The binder covered a surface of the MftR C-terminal domain-containing protein from Actinomycetes where leucine and alanine patches on several helices meet proline-bearing loops and scattered charges. It was an 84-residue minibinder that lay across this surface with its second helix.

Target sequence: MSTERHVALVDDLRRLMRTRLLDPLEILLGEADTGDTTAVLEAALRIQCEAWAARLLDGTDAAARATAARLVSALYPGDDAFDPPREWWSTPLGRAVAARAGHPTAESVSYATAGAMLGITRQGVADLLTRGKLDRHPDGGVSAASVSARLSRPGTRPTGSTR

Starting binder sequence: MTKEELKKEKEERLKRLKKSFKKELSIVLEKLDEVESKEPTEENEKEAKALKIIAILIIRFYKMQKQYVRLMFAWNVKALEKEQ

Predicted starting complex, target first:
């Protein structure tokens, strides 16, 4: 199971490096001949994506947080705080970030976002709230801290993930 | 480290990043103005194109560095609060 998660994360990272880094670089440089140069970069990034995935999934909490910050800042640069759409949290990278670092800014998240982060439906989130396994936030929604605590507990996920 | 210390570190790093960014971009833009005031030879046109590319990369790198500083602060604060 952790092998499947690792492979999915590597594949996601390789796709993101292609679409959000290498493709824009090829456009900026403007030459068909740069394709050989970016092929060398892509081969090197493939190796590096393995290392990043391992650190993000299996590293210490501090190493995982630093790796998350490195990857998200490189892939999603910008002038504003990182605030991804709900669907991002369902991606292999988004799921790993949720488990190892959490939402960077939110104190509460919608039921749908909590579900994406946990890998369950909105009804599943509601059921966990009723059973006291997640906490409602006073301002509405689901406490982001309670989502993070749930992701950190052994055996709380259908396939089991600790860290 | 306290939340206030983390916040101060973030603000100091963002201030240093902005200062370095403005300096490096200013140098490149001044060189670009100089090159573009010359005769439009093939050599001068190629140099101007390279300088424009460098300026774009400086801007992108600055945005990456800012995001990194913001994310490290945000997640380190959450880690500190979890430890409490």
């Amino acid at each position: 199971m952790s092998t499947e998660r690792h492979v999915a994360l590597v594949d996601d990272l390789r796709r993101l490096m292609r679409t959000r880094l290498l493709d824009p670089l090829e456009i900026l440089l403007g030459e068909a001949d740069t394709g050989d140069t970016t092929a060398v970069l892509e081969a090197a990034l493939r190796i590096q994506c393995e290392a990043w995935a391992a650190r993000l999934l299996d590293g210490t909490d501090a190493a995982a947080r630093a790796t998350a910050a490195r990857l998200v800042s490189a892939l999603y640069p910008g002038d504003d705080a990182f605030d991804p759409p709900r669907e991002w949290w369902s991606t292999p990278l988004g799921r790993a970030v949720a488990a190892r670092a959490g939402h960077p800014t939110a104190e509460s998240v919608s039921y749908a976002t909590a579900g994406a982060m946990l890998g369950i439906t909105r009804q599943g989130v509601a059921d966990l709230l009723t059973r006291g396994k997640l906490d409602r936030h006073p301002d509405g929604g689901v406490s982001a801290a309670s989502v993070s605590a749930r992701l950190s507990r052994p055996g709380t996920r259908p396939t089991g993930s600790t860290r | 480290m306290t939340k206030e210390e983390l916040k101060k570190e973030k603000e100091e790093r963002l201030k240093r990043l902005k200062k370095s960014f403005k300096k490096e971009l200013s140098i490149v833009l001044e060189k670009l103005d100089e090159v573009e005031s010359k005769e439009p030879t093939e050599e001068n046109e190629k140099e101007a194109k390279a300088l424009k590319i460098i300026a774009i990369l400086i801007i992108r790198f600055y945005k990456m560095q800012k995001q990194y500083v913001r994310l490290m602060f945000a997640w380190n604060v959450k880690a500190l609060e979890k430890e409490q």

All structures and binding outcomes here are computational predictions, and none was measured. Each design was made from the running best, initially the starting binder, and compared with it. Substitutions are always in the binder, and target residues are identified as such.

The first design changed Arg60 to Ser and Leu71 to Phe, and was expected to be a much weaker binder. Arg60 had hydrogen-bonded to the backbone of target Arg20, while Leu71 had sat against target Ala69, Val72, Ser73 and Pro104. Serine may have been too short and phenylalanine too bulky, but the variant could not be placed reliably on the target, so its contacts were unknown.

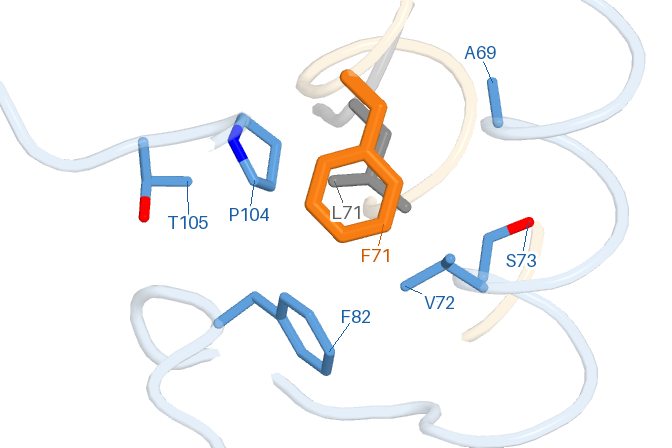
Leu71 to Phe near target Ala69, Val72, Ser73 and Pro104, with the old side chain gray, the new one orange and target residues blue. Here and below, any dashes link polar atoms that lie close in one sampled model; some don't hold up in repeat predictions, and the text doesn't count them.

Lys66 to Glu with Met72 to Arg was computed to be unfavorable. Glu66 gave up the salt bridge to target Asp79 and may have been repelled by it. Arg72 still lay against target Ala66 and Ala69, but brought a charge to a nonpolar patch. Either could have contributed.

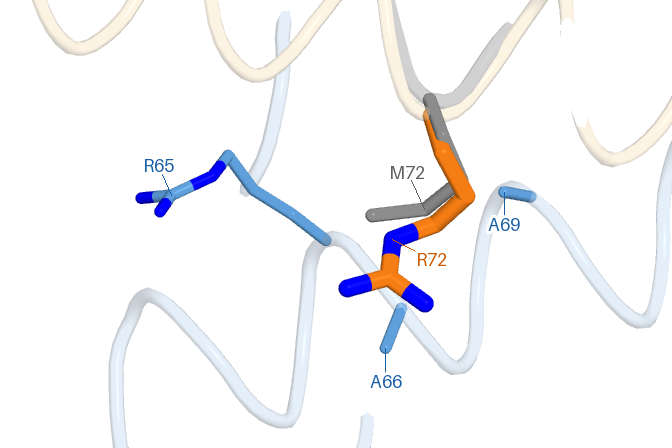
Met72 to Arg beside target Arg65, Ala66 and Ala69.

Changing Gln67 to Arg and Tyr68 to Glu was predicted to be helpful. Arg67 kept the glutamine's contact with target Ser73 and its hydrogen bonds to the backbone of target Tyr76 and Asp80. It added packing against target Gly78 and Phe82, and a salt bridge to target Asp80. Glu68 kept the tyrosine's contacts with target Ala69 and Arg70 while forming a salt bridge to that arginine. The two new charge pairs plausibly outweighed losses nearby, including binder Lys63's salt bridge to target Asp79. This design became the running best, and both substitutions were carried forward.

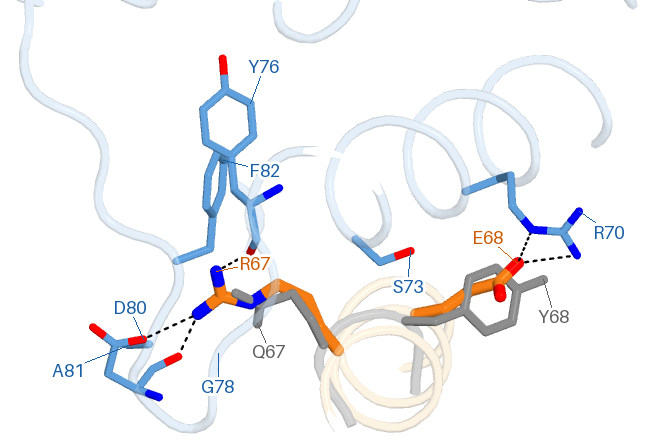
Gln67 to Arg and Tyr68 to Glu among target Arg70, Ser73, Tyr76, Asp80 and Phe82.

The next design combined Glu68 to Leu, Arg70 to Tyr and Lys78 to Glu, and was computed to be strongly unfavorable. Leu68 touched only target Ala69, losing the salt bridge. Lys78 had hydrogen-bonded to the backbone of target His103 and Ala106, whereas glutamate, which cannot donate to backbone carbonyls, only grazed that loop. Position 70 went from a faint contact to no steady one, so the other two substitutions were the likelier causes.

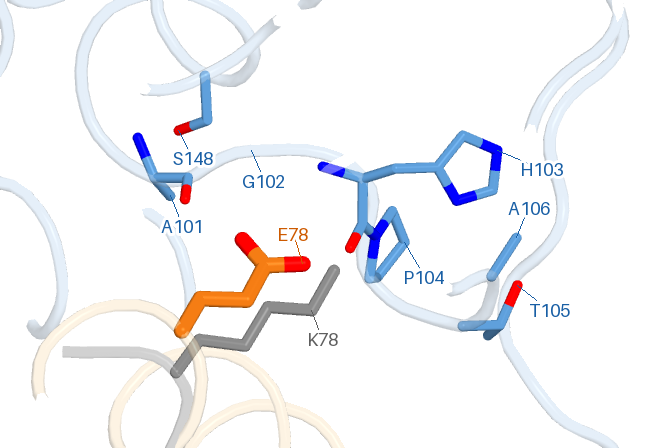
Lys78 to Glu beside target His103, Pro104 and Ala106.

Arg67 to Met, Ala74 to Leu and Lys78 to Tyr together gave what was expected to be a weaker binder. Methionine still packed against target Ser73 and Phe82, but had none of arginine's hydrogen bonds or its salt bridge. Leu74 touched target Pro104 just as alanine had. Tyr78 met target Gly102 and kept a hydrogen bond to target Ala106, but not to target His103. The lost polar contacts probably mattered most.

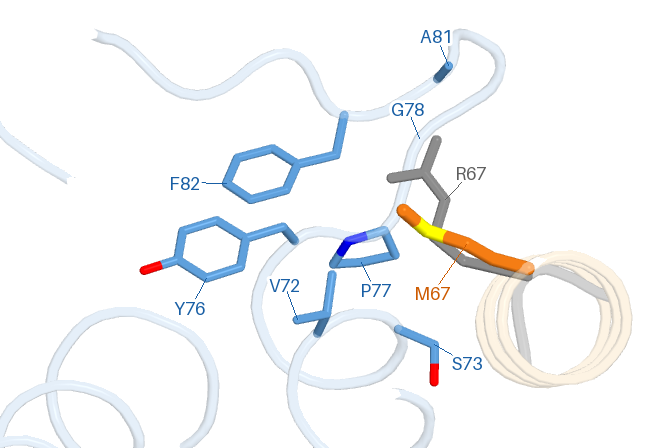
Arg67 to Met near target Ser73, Tyr76 and Phe82.

Pairing Arg67 to Met with Lys78 to Val was predicted to be very harmful. Met67 again offered only packing, here against target Ser73, Pro77 and Phe82. Val78 merely brushed target Ala101 and lost both backbone hydrogen bonds. The steeper drop than in the preceding design suggested value in a long hydrogen-bond donor at position 78, although the two also differed at position 74.

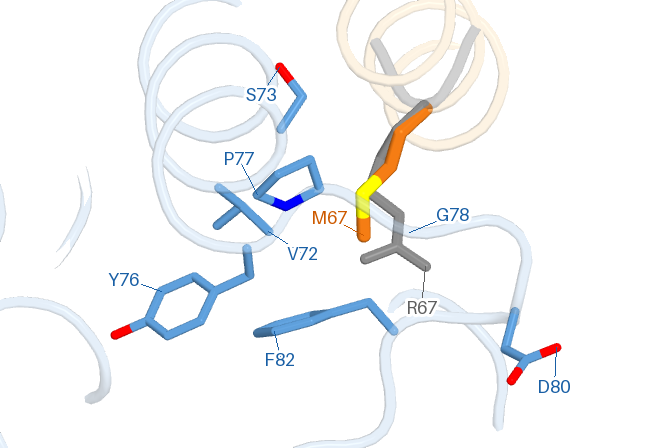
Arg67 to Met near target Ser73, Pro77, Asp80 and Phe82.

With Ile53 to Val, Arg60 to Tyr and Phe73 to Tyr, the design was expected to be a stronger binder. Tyr60 gave up arginine's hydrogen bond to target Arg20, kept one to the backbone of target Ala74, and packed against target Leu21 as well as Pro77. A ring with a polar tip seemed well suited to this mix of nonpolar side chains and exposed backbone. Val53 kept target Leu28 but lost target Leu29, and position 73 had no steady contact before or after. Tyr60 was the likeliest contributor, though it was not tested alone. All three substitutions entered the new running best.

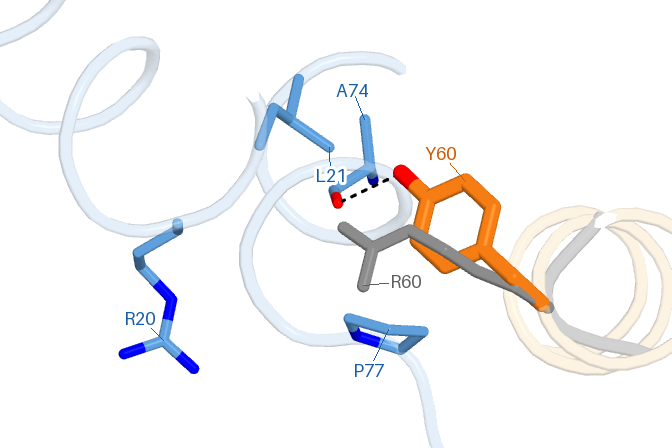
Arg60 to Tyr among target Arg20, Leu21, Ala74 and Pro77.

Glu30 to Lys and Met72 to Asn were predicted to be harmless, with no gain, and the running best stayed. Position 30, on the first helix, had no steady target contact either way. Asn72 only skimmed the target Ala66 and Ala69 patch that methionine had covered, suggesting that this packing was dispensable.

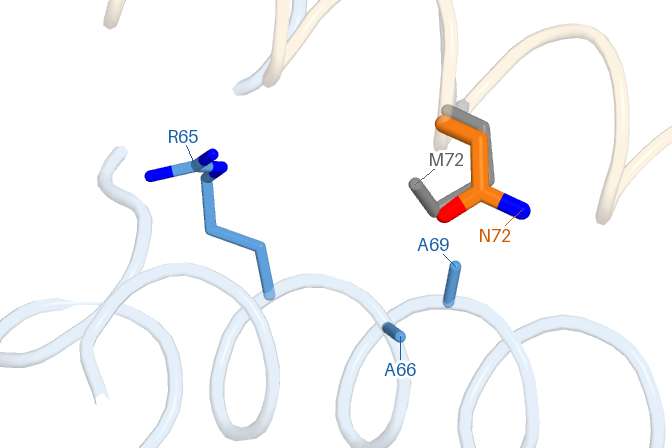
Met72 to Asn beside target Arg65, Ala66 and Ala69.

A design carrying Ile56 to Leu, Met64 to Ser and Glu68 to Tyr was computed to be unfavorable. Leu56 nearly lost touch with target Leu28. Ser64 traded packing against target Ser73 and Ala74 for a backbone hydrogen bond to target Ser73. Tyr68 preserved the packing at its site but not the salt bridge to target Arg70. Each substitution gave something up, so none could be singled out.

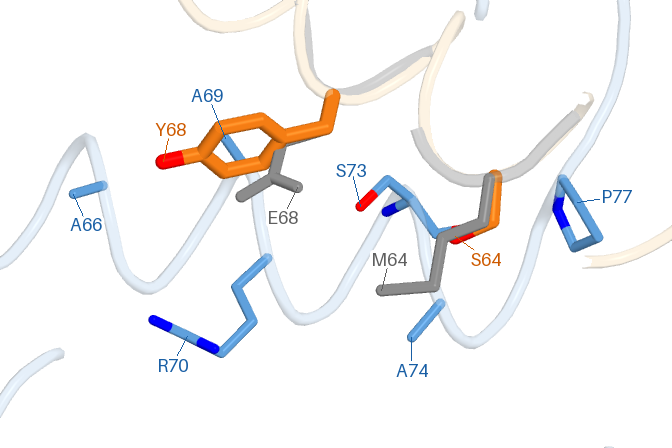
Glu68 to Tyr and Met64 to Ser near target Ala69, Arg70, Ser73 and Ala74.

Substituting Tyr60 to Trp, Arg70 to Ala and Leu71 to Met produced what was expected to be a far weaker binder. Trp60 packed against target Leu21, Ala74 and Pro77 but lacked tyrosine's hydrogen bond. Met71 kept target Val72 and Pro104 while exchanging target Ala69 for Phe82, and binder Ala74 came away from target Pro104. Ala70 lost only a faint contact with target Asp79. A poorer fit at positions 60 and 71 was plausible, but these modest shifts did not fully explain so large a drop.

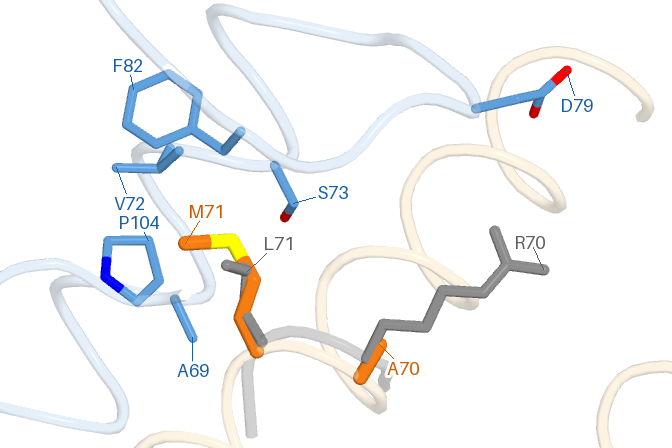
Leu71 to Met and Arg70 to Ala near target Ala69, Val72, Asp79, Phe82 and Pro104.

Val53 to Lys, Ala74 to Arg and Asn76 to Lys were predicted to be harmful as a set. Lys53 gained hydrogen bonds to the backbone of target Leu28 and Leu29, and Arg74 reached target Thr105 as well as Pro104. Lys76, however, lost the hydrogen bond to target Arg65 and may have been repelled by that residue. Binder Tyr60 also left target Leu21, and binder Ala79 left target Arg65. The added contacts apparently did not compensate.

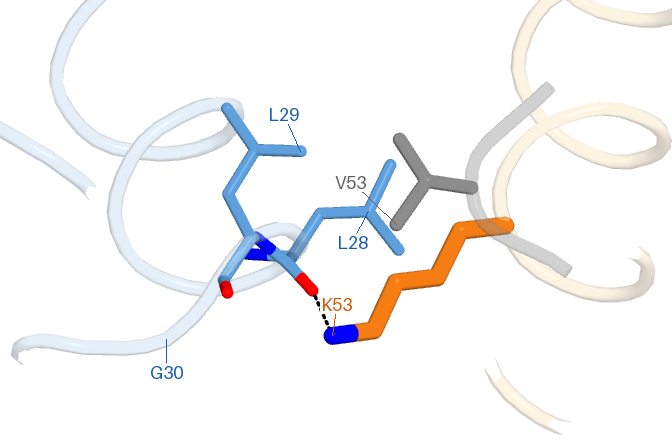
Val53 to Lys beside target Leu28, Leu29 and Gly30.

The combination of Val53 to Ile, Tyr60 to Trp and Lys66 to Gln was computed to be unfavorable. Ile53 met target Leu28 as valine had. Trp60 retained only target Leu21, losing target Pro77 and the hydrogen bond to target Ala74. Gln66 lost the salt bridge to target Asp79, although binder Lys63 took it up. That left tryptophan as the main suspect, since both designs containing it lacked tyrosine's hydrogen bond.

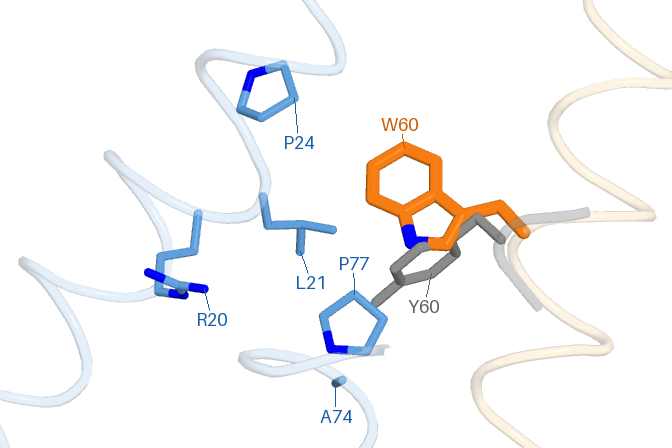
Tyr60 to Trp among target Leu21, Ala74 and Pro77.

A weaker binder was expected from Arg67 to Asn, Arg70 to Lys and Ala74 to Ser. Asn67 replaced arginine's whole network with a backbone hydrogen bond to target Gly78, probably because it was short and uncharged. Lys70 had no steady contact, and Ser74 stayed against target Pro104. Elsewhere, binder Tyr60 parted from target Leu21 and binder Lys66 from target Asp79.

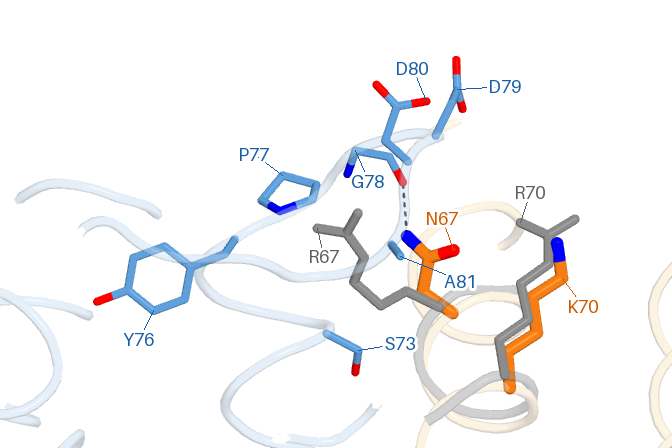
Arg67 to Asn and Arg70 to Lys near target Tyr76, Gly78, Asp79 and Asp80.

Met1 to Pro with Met72 to Asn was computed to be roughly neutral and was not kept. The first residue made no steady target contact in either form. Asn72 again loosened the packing against target Ala66 and Ala69, further evidence that methionine was not needed there.

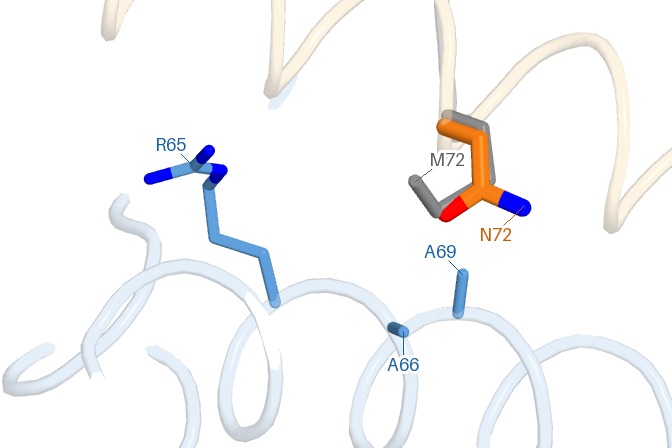
Met72 to Asn near target Arg65, Ala66 and Ala69.

Lys52 to Glu and Gln65 to Asn left predicted binding about the same, and the running best was unchanged. Both positions lay on the binding helix, but neither engaged the target steadily before or after, which probably explained why even a charge reversal was tolerated.

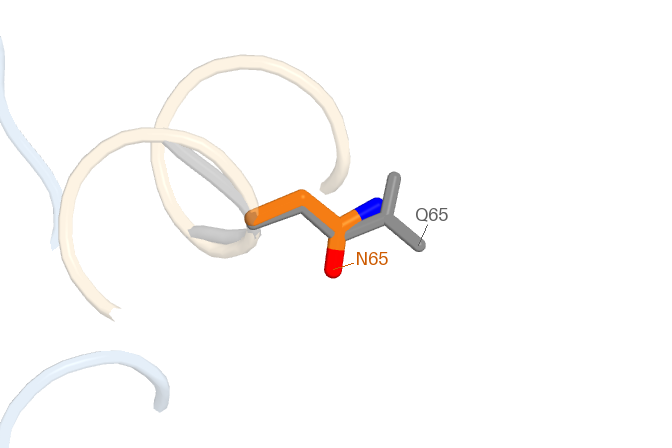
Gln65 to Asn, with no target residue close enough to be drawn.

Lys66 to Gly, Asn76 to Thr and Lys82 to Phe were together predicted to be harmless, though no improvement, and were not carried forward. The salt bridge to target Asp79 and the hydrogen bond to target Arg65 both disappeared. Phe82 packed against target Ala149, where lysine had only brushed target Ser152. Either the two polar contacts contributed little or new packing offset them, so their loss alone need not have caused the earlier setbacks.

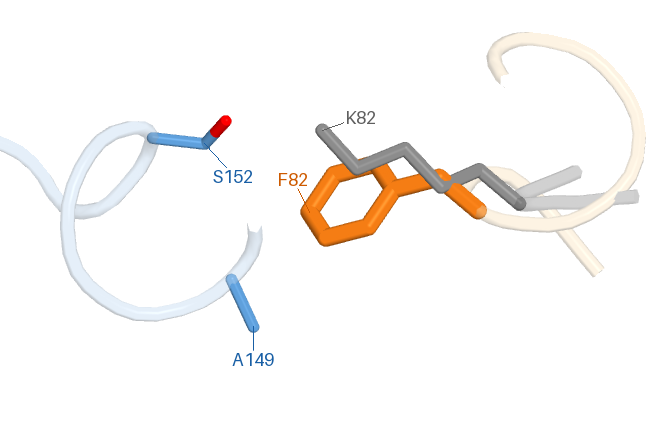
Lys82 to Phe near target Ala149 and Ser152.

Lys63 to Val with Met64 to His was computed to be highly unfavorable. Position 63 touched the target only lightly in both forms. His64 kept methionine's contacts with target Ser73 and Ala74, hydrogen-bonded to their backbone and reached target Pro77. Binder Arg67, however, shifted its contacts and lost the salt bridge to target Asp80. The rigid histidine ring may have disturbed that neighbor, at a cost greater than the new hydrogen bonds repaid.

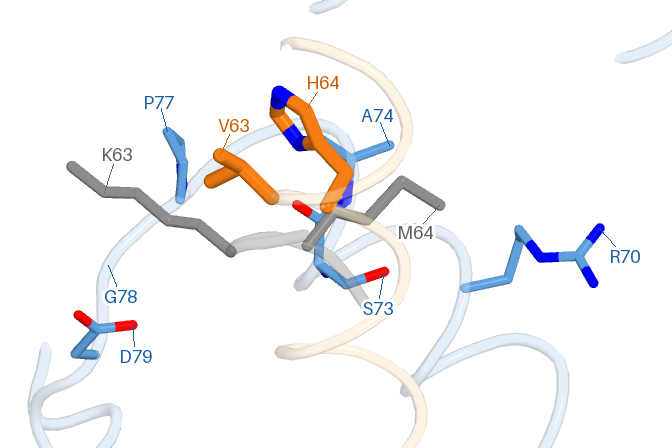
Met64 to His and Lys63 to Val near target Ser73, Ala74, Pro77 and Asp79.

The overall best was the seventh design, which differed from the start by Ile53 to Val, Arg60 to Tyr, Gln67 to Arg, Tyr68 to Glu and Phe73 to Tyr. It was expected to be a stronger binder than the starting sequence, and its interface was modelled with confidence.

Final binder sequence: MTKEELKKEKEERLKRLKKSFKKELSIVLEKLDEVESKEPTEENEKEAKALKVIAILIIYFYKMQKREVRLMYAWNVKALEKEQ

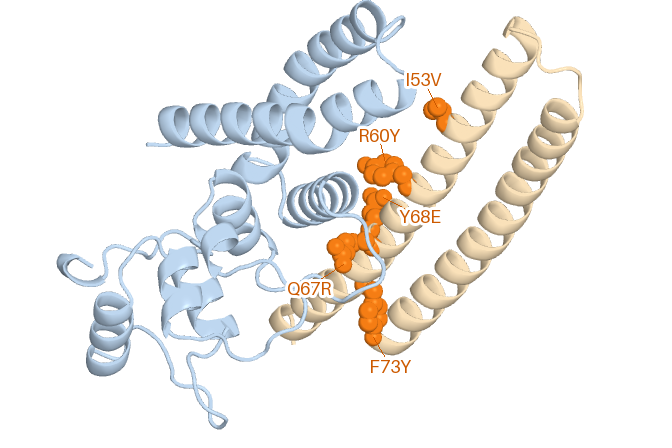
The whole final complex, with the target pale blue, the binder pale orange and side chains that differ from the start shown as orange spheres.

The predictions favored a helix with long polar side chains around a nonpolar core. Binder Arg67 paired with target Asp80 and the nearby backbone, Glu68 paired with target Arg70, and Lys78 hydrogen-bonded to the backbone of target His103 and Ala106. At position 60, tyrosine supplied both a ring against target Leu21 and Pro77 and a hydrogen bond to target Ala74. Binder Val53 and Ile56 covered target Leu28, Met64 lay against target Ser73 and Ala74, and Leu71 met target Ala69, Val72 and Pro104. Binder Trp75 packed broadly against target Ala68, Ala69, Val97, Ala101 and Pro104, but was never varied.

The predictions argued against removing the charges at binder positions 67, 68 and 78, placing tryptophan at 60, or replacing Met64 or Leu71, although all that evidence came from combined substitutions. Like charges opposite target Asp79 and Arg65 also appeared only in designs predicted to be weaker. Asparagine at 72, small neutral residues at 66 and 76, and changes away from the interface were tolerated in the combinations tried, without predicted gain.